# Nanobody substitutions against a Sphingopyxis DUF736 protein

The target is a DUF736 domain-containing protein from Sphingopyxis.

Target sequence: MIIGTLTGSASHGFSGMIETVAYQAHITLESLPDFGGEDDPDWRILVGNPANEAEIGAGWNRTLAGHPYIEIMIDDPGLPAPLYAHLTQRLPDKRKYSIRWIRGDDGE

Starting nanobody binder, numbered sequentially along the chain: QVQLQESGGGLVQAGGSLRLSCAASGSTSSIKRMGWYRQAPGKEREFVAGILLAGIAYYADSVKGRFTISRDNDTVYLQMNSLKPEDTAVYYCAAAASEGGSRGDYVIYWGQGTQVTVSS

Predicted structure:
């Protein structure tokens, strides 16, 4: 299920909207330095404007069959449970990414 | 600038527990991650555990299920349970801070280290 769209790149970060019936937020993915852990997040996820932003999640760079994507987890008080999704590029616009909601035990 | 001070190291029997603390001071509002590394004699420093501002924790495989990282404001804790002789090392606190500017979006600050010794 596609629940939103982000614009950006791995080098500049991402921003855009999550839009479900119950949850609507403008989010930003900001890159993190390599801290050394194998499961180390590559991205922190922010909600709100720069003056009042809050951290609500994390992201991990992944590869499946040679195709890069970003796994994200959002754990926000407005959600009944942590939200897992995959960010995948939506050609032909190389900067456009779809947020695909992941339902199931692999995304928990 | 950020300063880090570790405490809580010591000598413990195998199977025992220790709790490490790391207090951050200075420009702490710039800190985005904190974590623990360790260095055993004759080995390279290795990652142990890390935590983000929102409390999202992540661990090295060798300590999963035994160690827990937590944060209370500018203090980070490492609860170490079921300790093994292989956990013997100097444990270092680290913080990643956003210093701004064109080079290096983050600067890593290190504490002085605290010794953990696990006897068999």
């Amino acid at each position: 299920m596609i629940i939103g769209t982000l614009t950006g790149s791995a080098s500049h970060g991402f921003s855009g909207m999550i839009e479900t019936v119950a949850y609507q937020a403008h989010i930003t993915l900001e890159s993190l330095p390599d801290f050394g852990g194998e499961d180390d997040p590559d991205w922190r996820i922010l909600v709100g404007n720069p003056a009042n932003e809050a951290e609500i999640g994390a992201g991990w760079n992944r590869t499946l069959a040679g195709h890069p994507y970003i796994e994200i987890m959002i754990d926000d008080p407005g959600l009944p449970a942590p939200l897992y999704a995959h960010l995948t590029q939506r050609l032909p616009d190389k900067r456009k990414y779809s947020i695909r909601w992941i339902r199931g035990d692999d995304g928990e | 600038q950020v300063q880090l001070q570790e405490s809580g190291g010591g000598l413990v029997q195998a199977g025992g527990s220790l709790r490490l603390s790391c207090a951050a001071s200075g420009s702490t509002s710039s800190i985005k991650r904190m974590g623990w590394y360790r260095q055993a004699p004759g080995k390279e420093r290795e990652f142990v555990a890390g935590i983000l501002l929102a409390g999202i924790a992540y661990y090295a495989d060798s300590v999963k299920g035994r160690f827990t990282i937590s944060r209370d404001n500018d203090t980070v804790y490492l609860q170490m349970n079921s300790l093994k002789p292989e956990d013997t090392a100097v444990y270092y606190c680290a913080a990643a801070a956003s210093e701004g500017g064109s080079r290096g979006d983050y600067v890593i600050y290190w504490g002085q280290g605290t010794q953990v010794t696990v006897s068999s």

All structures here are computed, so every effect on binding is a prediction and not a measurement.

## Round 1: arginine 33 to tyrosine, tyrosine 58 to phenylalanine

The binder's Arg33 (CDR1) lies against target Leu32 and Phe35, hydrogen-bonds to the Pro33 and Pro41 backbone and forms a salt bridge with Asp40. Binder Tyr58 (CDR2) rests on target Asp40 and Pro41.

The variant scores far above the starting design and becomes the current lead. Tyr33 gives up the polar bonds and contacts target Phe35 and Pro41, while Phe58 meets Pro41, Ala58, Trp60 and Met73. Losing a hydroxyl may suit that nonpolar patch, though neither substitution is isolated.

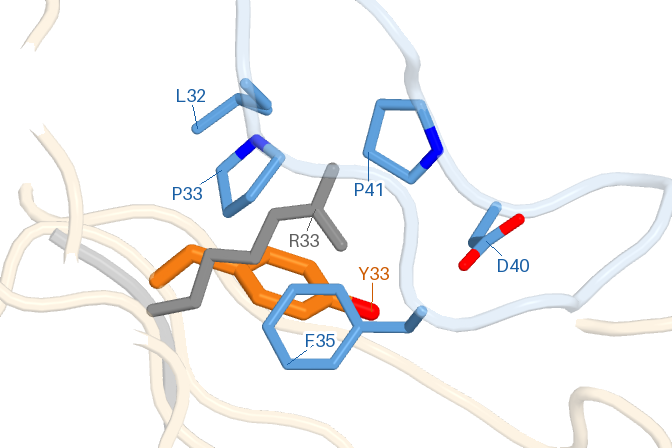
Arginine 33 to tyrosine near target Phe35, Asp40 and Pro41, with the old side chain gray, the new one orange and target residues blue. Here and below, any dashes link polar atoms that lie close in one sampled model; the text counts only contacts that most of the models share.

## Round 2: tyrosine 33 to arginine, alanine 96 to glutamate

Tyr33 contacts target Phe35 and Pro41, and Ala96 (CDR3) sits against target Pro33 and Phe35.

The pair scores far below the current lead, and no reliable complex emerges. Since the starting design accommodates Arg33, the likelier cause is Glu96, which would put a charge against nonpolar rings.

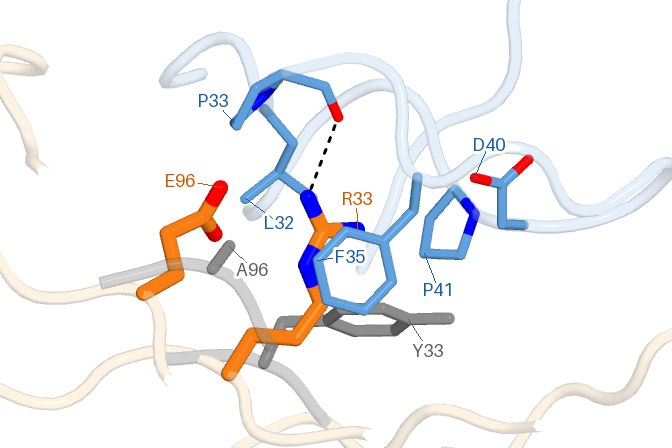
Tyrosine 33 to arginine and alanine 96 to glutamate, with target Pro33, Phe35 and Asp40.

## Round 3: glycine 104 to valine, isoleucine 108 to aspartate

In CDR3, Gly104 grazes target Glu30 and Ser31, while Ile108 leans on target Pro33 and Phe35.

These substitutions are expected to reduce affinity sharply, and the binder's placement becomes uncertain. Aspartate may suit the nonpolar surface poorly, or valine may restrict the loop.

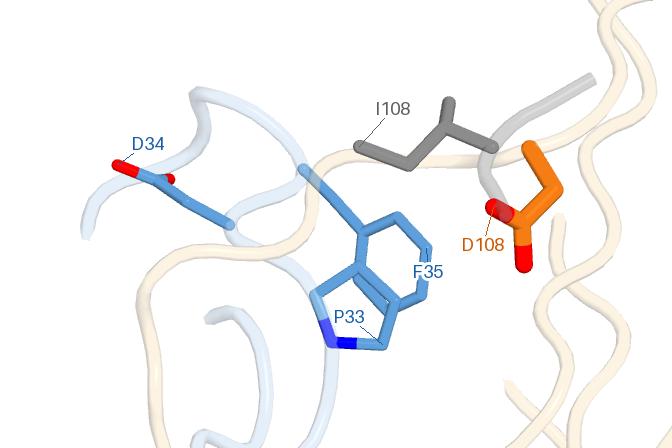
Isoleucine 108 to aspartate beside target Pro33, Asp34 and Phe35.

## Round 4: leucine 52 to isoleucine, alanine 95 to serine

Leu52 (CDR2) contacts target Glu55, and Ala95 (CDR3) only brushes target Phe35.

Although conservative, the pair scores far below the current lead. Ile52 keeps Glu55 and adds target Gly57, which binder Ile56 loses, while Ser95 remains peripheral. These small shifts do not explain the drop.

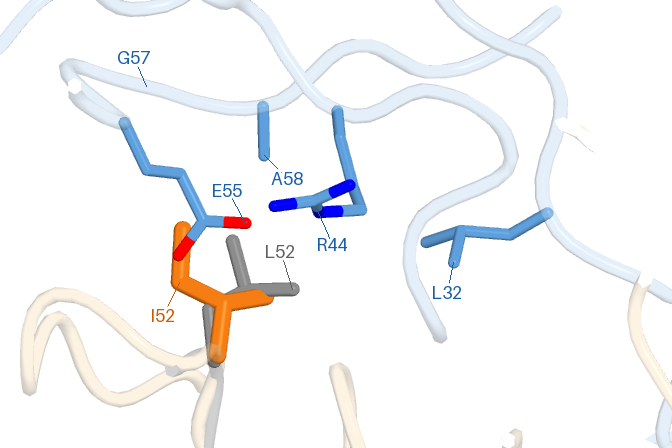
Leucine 52 to isoleucine near target Leu32, Glu55 and Gly57.

## Round 5: alanine 96 to threonine, tyrosine 106 to asparagine

Ala96 touches target Pro33 and Phe35. Tyr106 (CDR3) hydrogen-bonds to target Glu30 and Arg44 and lies across Glu30, Leu32 and Pro33.

A large reduction in affinity is expected. Thr96 loses Phe35, and Asn106 has only Pro33 and a hydrogen bond to the target's Ser31 backbone. Reduced nonpolar coverage is a plausible cause.

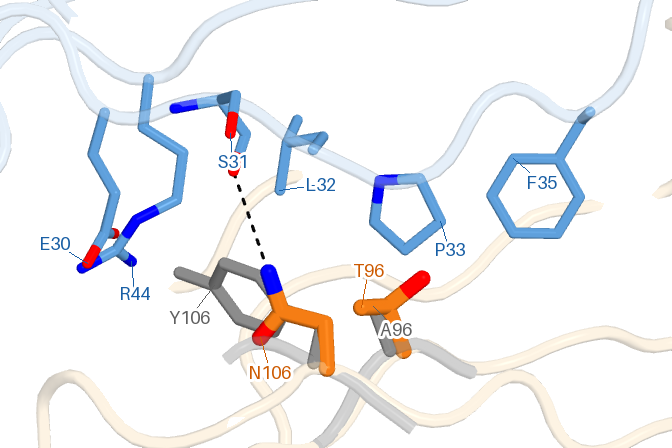
Tyrosine 106 to asparagine and alanine 96 to threonine, with target Glu30, Leu32, Pro33 and Phe35.

## Round 6: tyrosine 33 to lysine, leucine 53 to asparagine

Tyr33 rests on target Phe35 and Pro41, while the backbone of Leu53 (CDR2) hydrogen-bonds to target Glu55.

This variant scores above the current lead and replaces it. Lys33 recovers the original arginine's contacts: packing with target Leu32 and Phe35, backbone bonds at Pro33 and Pro41, and the Asp40 salt bridge. Asn53 keeps the same backbone bond, so lysine, with its nonpolar stem and charged tip, is the likelier contributor.

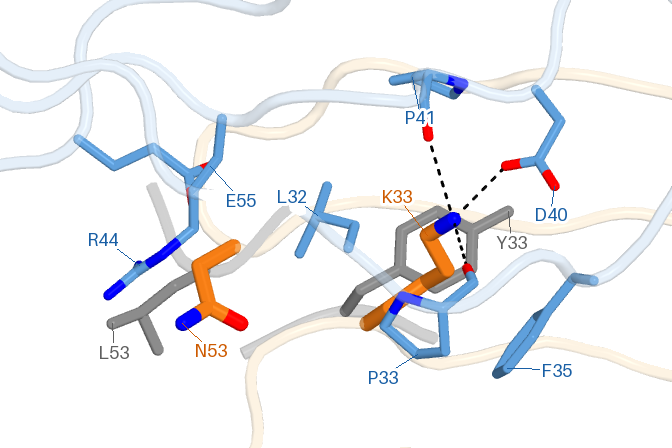
Tyrosine 33 to lysine and leucine 53 to asparagine, with target Phe35, Asp40 and Glu55.

## Round 7: leucine 52 to phenylalanine, phenylalanine 58 to tyrosine

Leu52 now contacts target Leu32 and Pro41, and Phe58 spans target Phe35, Asp39, Asp40 and Pro41.

The result scores far below the current lead. The binder shifts, with Phe52 reaching target Arg44, Glu55 and Ala58 and Tyr58 retaining only Pro41. Binder Lys33 loses both backbone bonds, suggesting that added bulk displaces it.

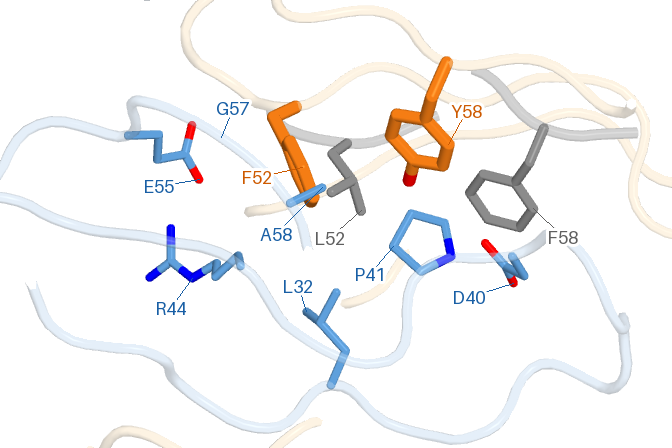
Leucine 52 to phenylalanine and phenylalanine 58 to tyrosine, with target Leu32, Pro41, Arg44 and Glu55.

## Round 8: tyrosine 59 to tryptophan, alanine 96 to leucine

Tyr59 (CDR2) skims target Gly37, and Ala96 meets target Pro33 and Phe35.

Expected affinity is essentially unchanged, so the current lead stays. Trp59 remains marginal, and Leu96 has the same partners as alanine. Position 96 apparently has room for a larger nonpolar side chain.

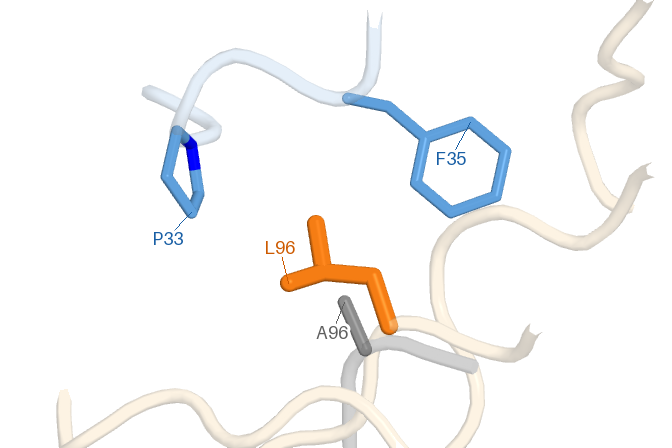
Alanine 96 to leucine beside target Pro33 and Phe35.

## Round 9: alanine 54 to lysine, tyrosine 106 to lysine

Ala54 (CDR2) touches target Glu55 and bonds to it through the backbone. Tyr106 covers target Leu32 and Pro33 and hydrogen-bonds to the Ser31 backbone.

The double lysine variant scores far below the current lead and has no dependable binding mode. Nearby acidic residues may not compensate for the lost aromatic ring, consistent with round 5.

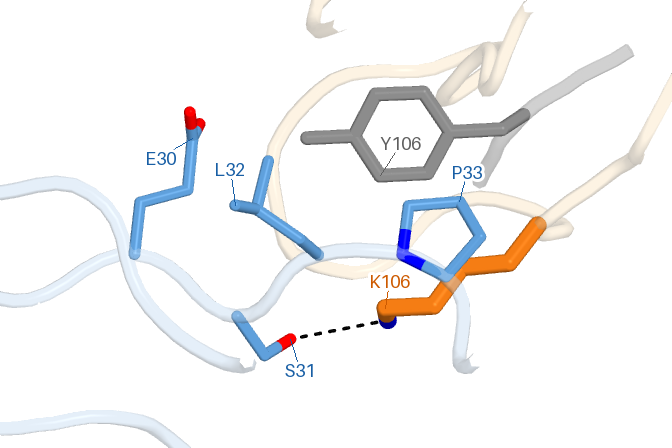
Tyrosine 106 to lysine near target Glu30, Ser31, Leu32 and Pro33.

## Round 10: tyrosine 59 to aspartate, alanine 94 to threonine

Tyr59 and Ala94 (CDR3) make only glancing contact with target Gly37 and Phe35, respectively.

The variant scores about level with the current lead and is not kept. Thr94 settles against Phe35, while Asp59 has no lasting partner. Position 59 seems to matter little.

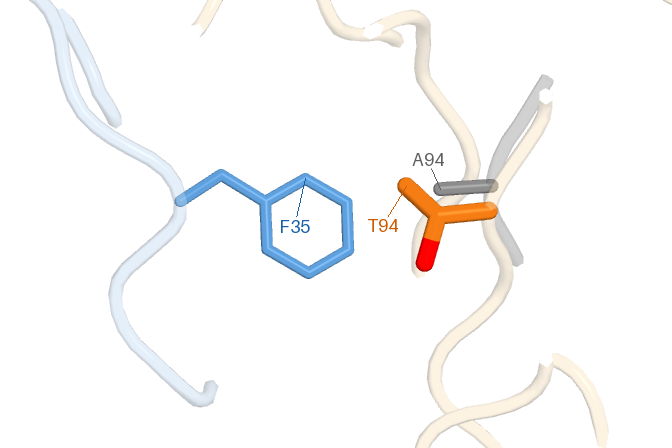
Alanine 94 to threonine beside target Phe35.

## Round 11: phenylalanine 58 to lysine, arginine 103 to asparagine

Phe58 lies on target Phe35 and the stretch from Asp39 to Pro41. Arg103 (CDR3) contacts target Glu30.

Together the substitutions are expected to reduce affinity greatly, and no convincing complex forms. Loss of the ring at 58 or of the positive charge near Glu30 could be responsible.

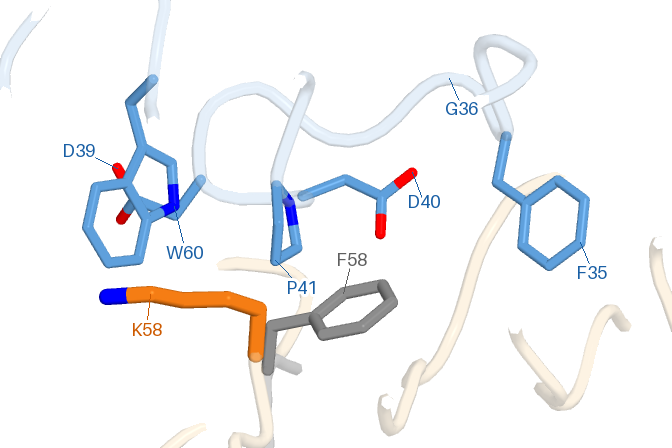
Phenylalanine 58 to lysine near target Phe35, Asp39, Asp40 and Pro41.

## Round 12: asparagine 53 to leucine, arginine 103 to lysine

Asn53 bonds through its backbone to target Glu55, and Arg103 rests against target Glu30.

No appreciable change in affinity is expected, and the current lead stands. Leu53 preserves the backbone bond, and Lys103 forms a salt bridge with Glu30. The apparent indifference at 53 supports Lys33 as the source of the gain in round 6.

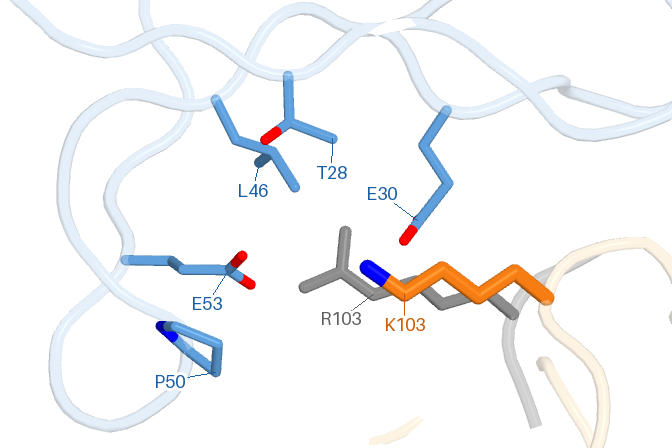
Arginine 103 to lysine near target Thr28, Glu30 and Glu53.

## Round 13: alanine 54 to isoleucine, alanine 96 to glycine

Ala54 touches and backbone-bonds to target Glu55, while Ala96 contacts target Pro33 and Phe35.

The pair is expected to enhance affinity and becomes the current lead. Ile54 extends over target Glu55 and Gly57, although the backbone bonds from binder positions 53 and 54 disappear. Gly96 makes little contact, and binder Ala94 closes on Phe35. Broader strand coverage or a closer fit around Phe35 may explain the gain.

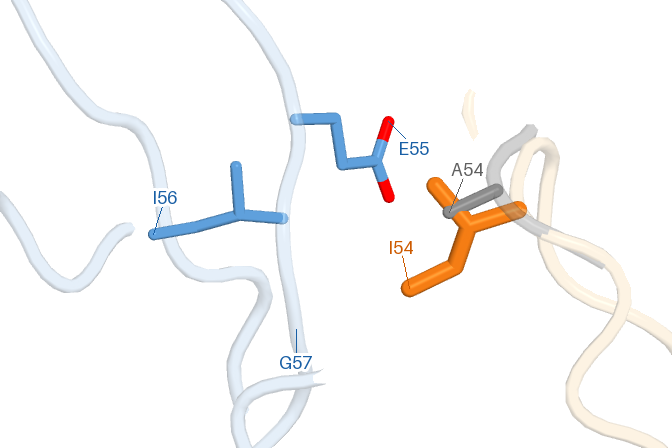
Alanine 54 to isoleucine along target Glu55, Ile56 and Gly57.

## Round 14: leucine 52 to phenylalanine, arginine 103 to tyrosine

Leu52 sits against target Leu32 and Pro41, and Arg103 against target Glu30.

This combination scores far below the current lead, with no trustworthy placement. It shares Phe52 with round 7 and the lost charge at 103 with round 11, so either could contribute.

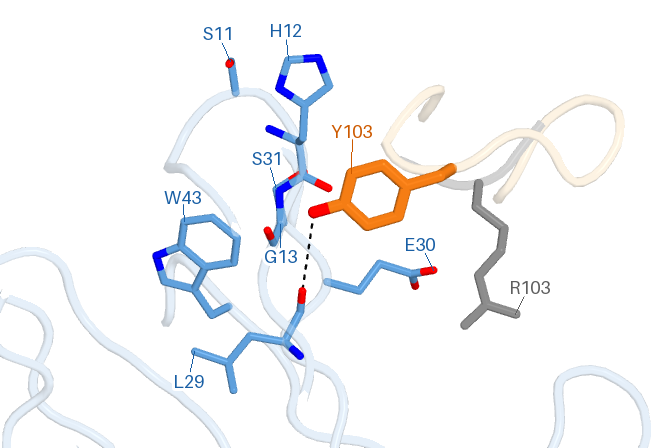
Arginine 103 to tyrosine near target Leu29, Glu30 and Ser31.

## Round 15: lysine 33 to arginine, glycine 104 to threonine

Lys33 engages target Leu32, Pro33, Phe35, Asp40 and Pro41, whereas Gly104 just reaches target Ser31.

Affinity is expected to fall steeply, and the complex cannot be modeled reliably. Arginine makes those same contacts in the starting design, so suspicion falls on Thr104. As in round 3, the loop may need glycine's flexibility.

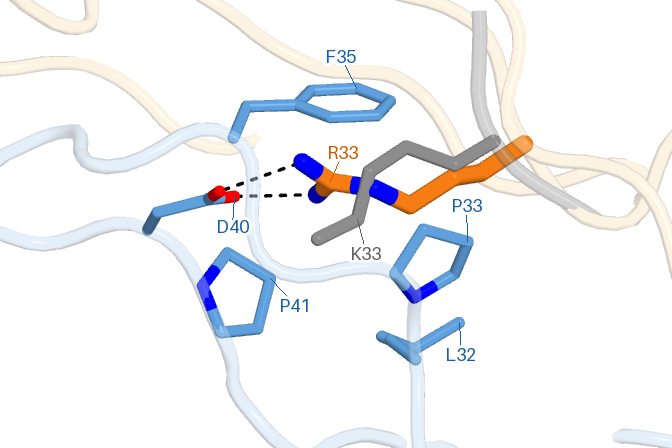
Lysine 33 to arginine among target Leu32, Pro33, Phe35, Asp40 and Pro41.

## Round 16: leucine 52 to proline, glycine 96 to isoleucine

Leu52 contacts target Leu32 and Pro41, and Gly96 lightly touches target Pro33 and Phe35.

The variant scores far below the current lead and lacks a well-defined binding mode. Proline may distort CDR2. Isoleucine, like threonine but unlike the tolerated leucine, branches next to the backbone and may crowd position 96.

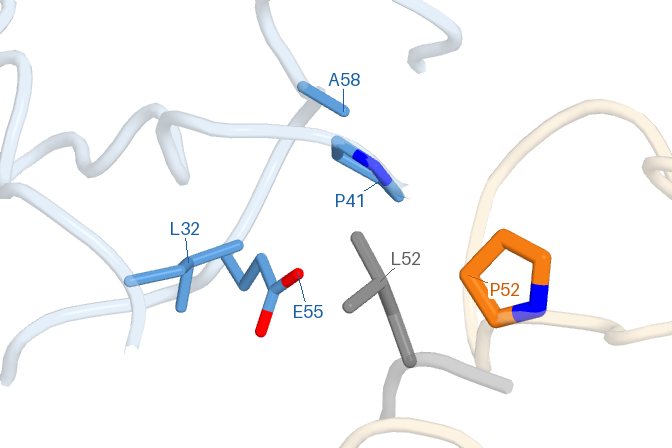
Leucine 52 to proline near target Leu32, Pro41, Glu55 and Ala58.

## Final design and target preferences

The best design comes from round 13 and scores far above the start, with a confidently predicted interface. Its substituted residues are Lys33, Asn53, Ile54, Phe58 and Gly96.

Final sequence: QVQLQESGGGLVQAGGSLRLSCAASGSTSSIKKMGWYRQAPGKEREFVAGILNIGIAFYADSVKGRFTISRDNDTVYLQMNSLKPEDTAVYYCAAGASEGGSRGDYVIYWGQGTQVTVSS

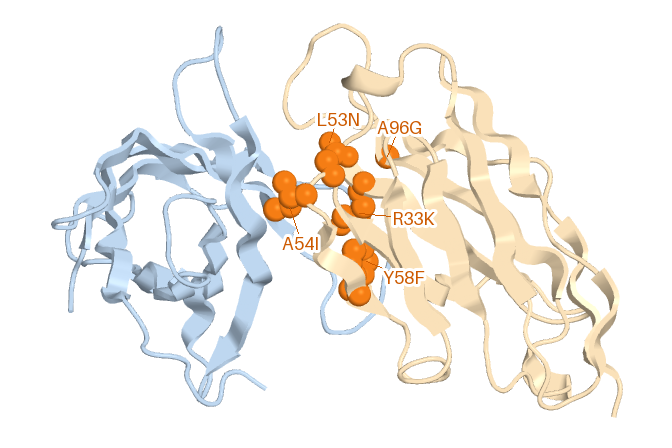
The final complex, with the target pale blue, the binder pale orange and side chains that differ from the start as orange spheres.

The predictions favor a binder that wraps the target loop from Leu32 to Pro41, especially Phe35, which binder framework residues Tyr37 and Phe47 help enclose. On the binder, they favor lysine at 33 to reach target Asp40 and the loop backbone, leucine at 52, phenylalanine at 58 and tyrosine at 106 for nonpolar packing, and isoleucine at 54 together with glycine at 96. A positive side chain at 103 suits target Glu30, while binder positions 53 and 59 appear permissive.

The predictions argue against replacing Leu52 or Gly104, removing the rings at 58 or 106, placing acidic residues at 96 or 108, and branching next to the backbone at 96. Because every round pairs two substitutions, these preferences remain inferences.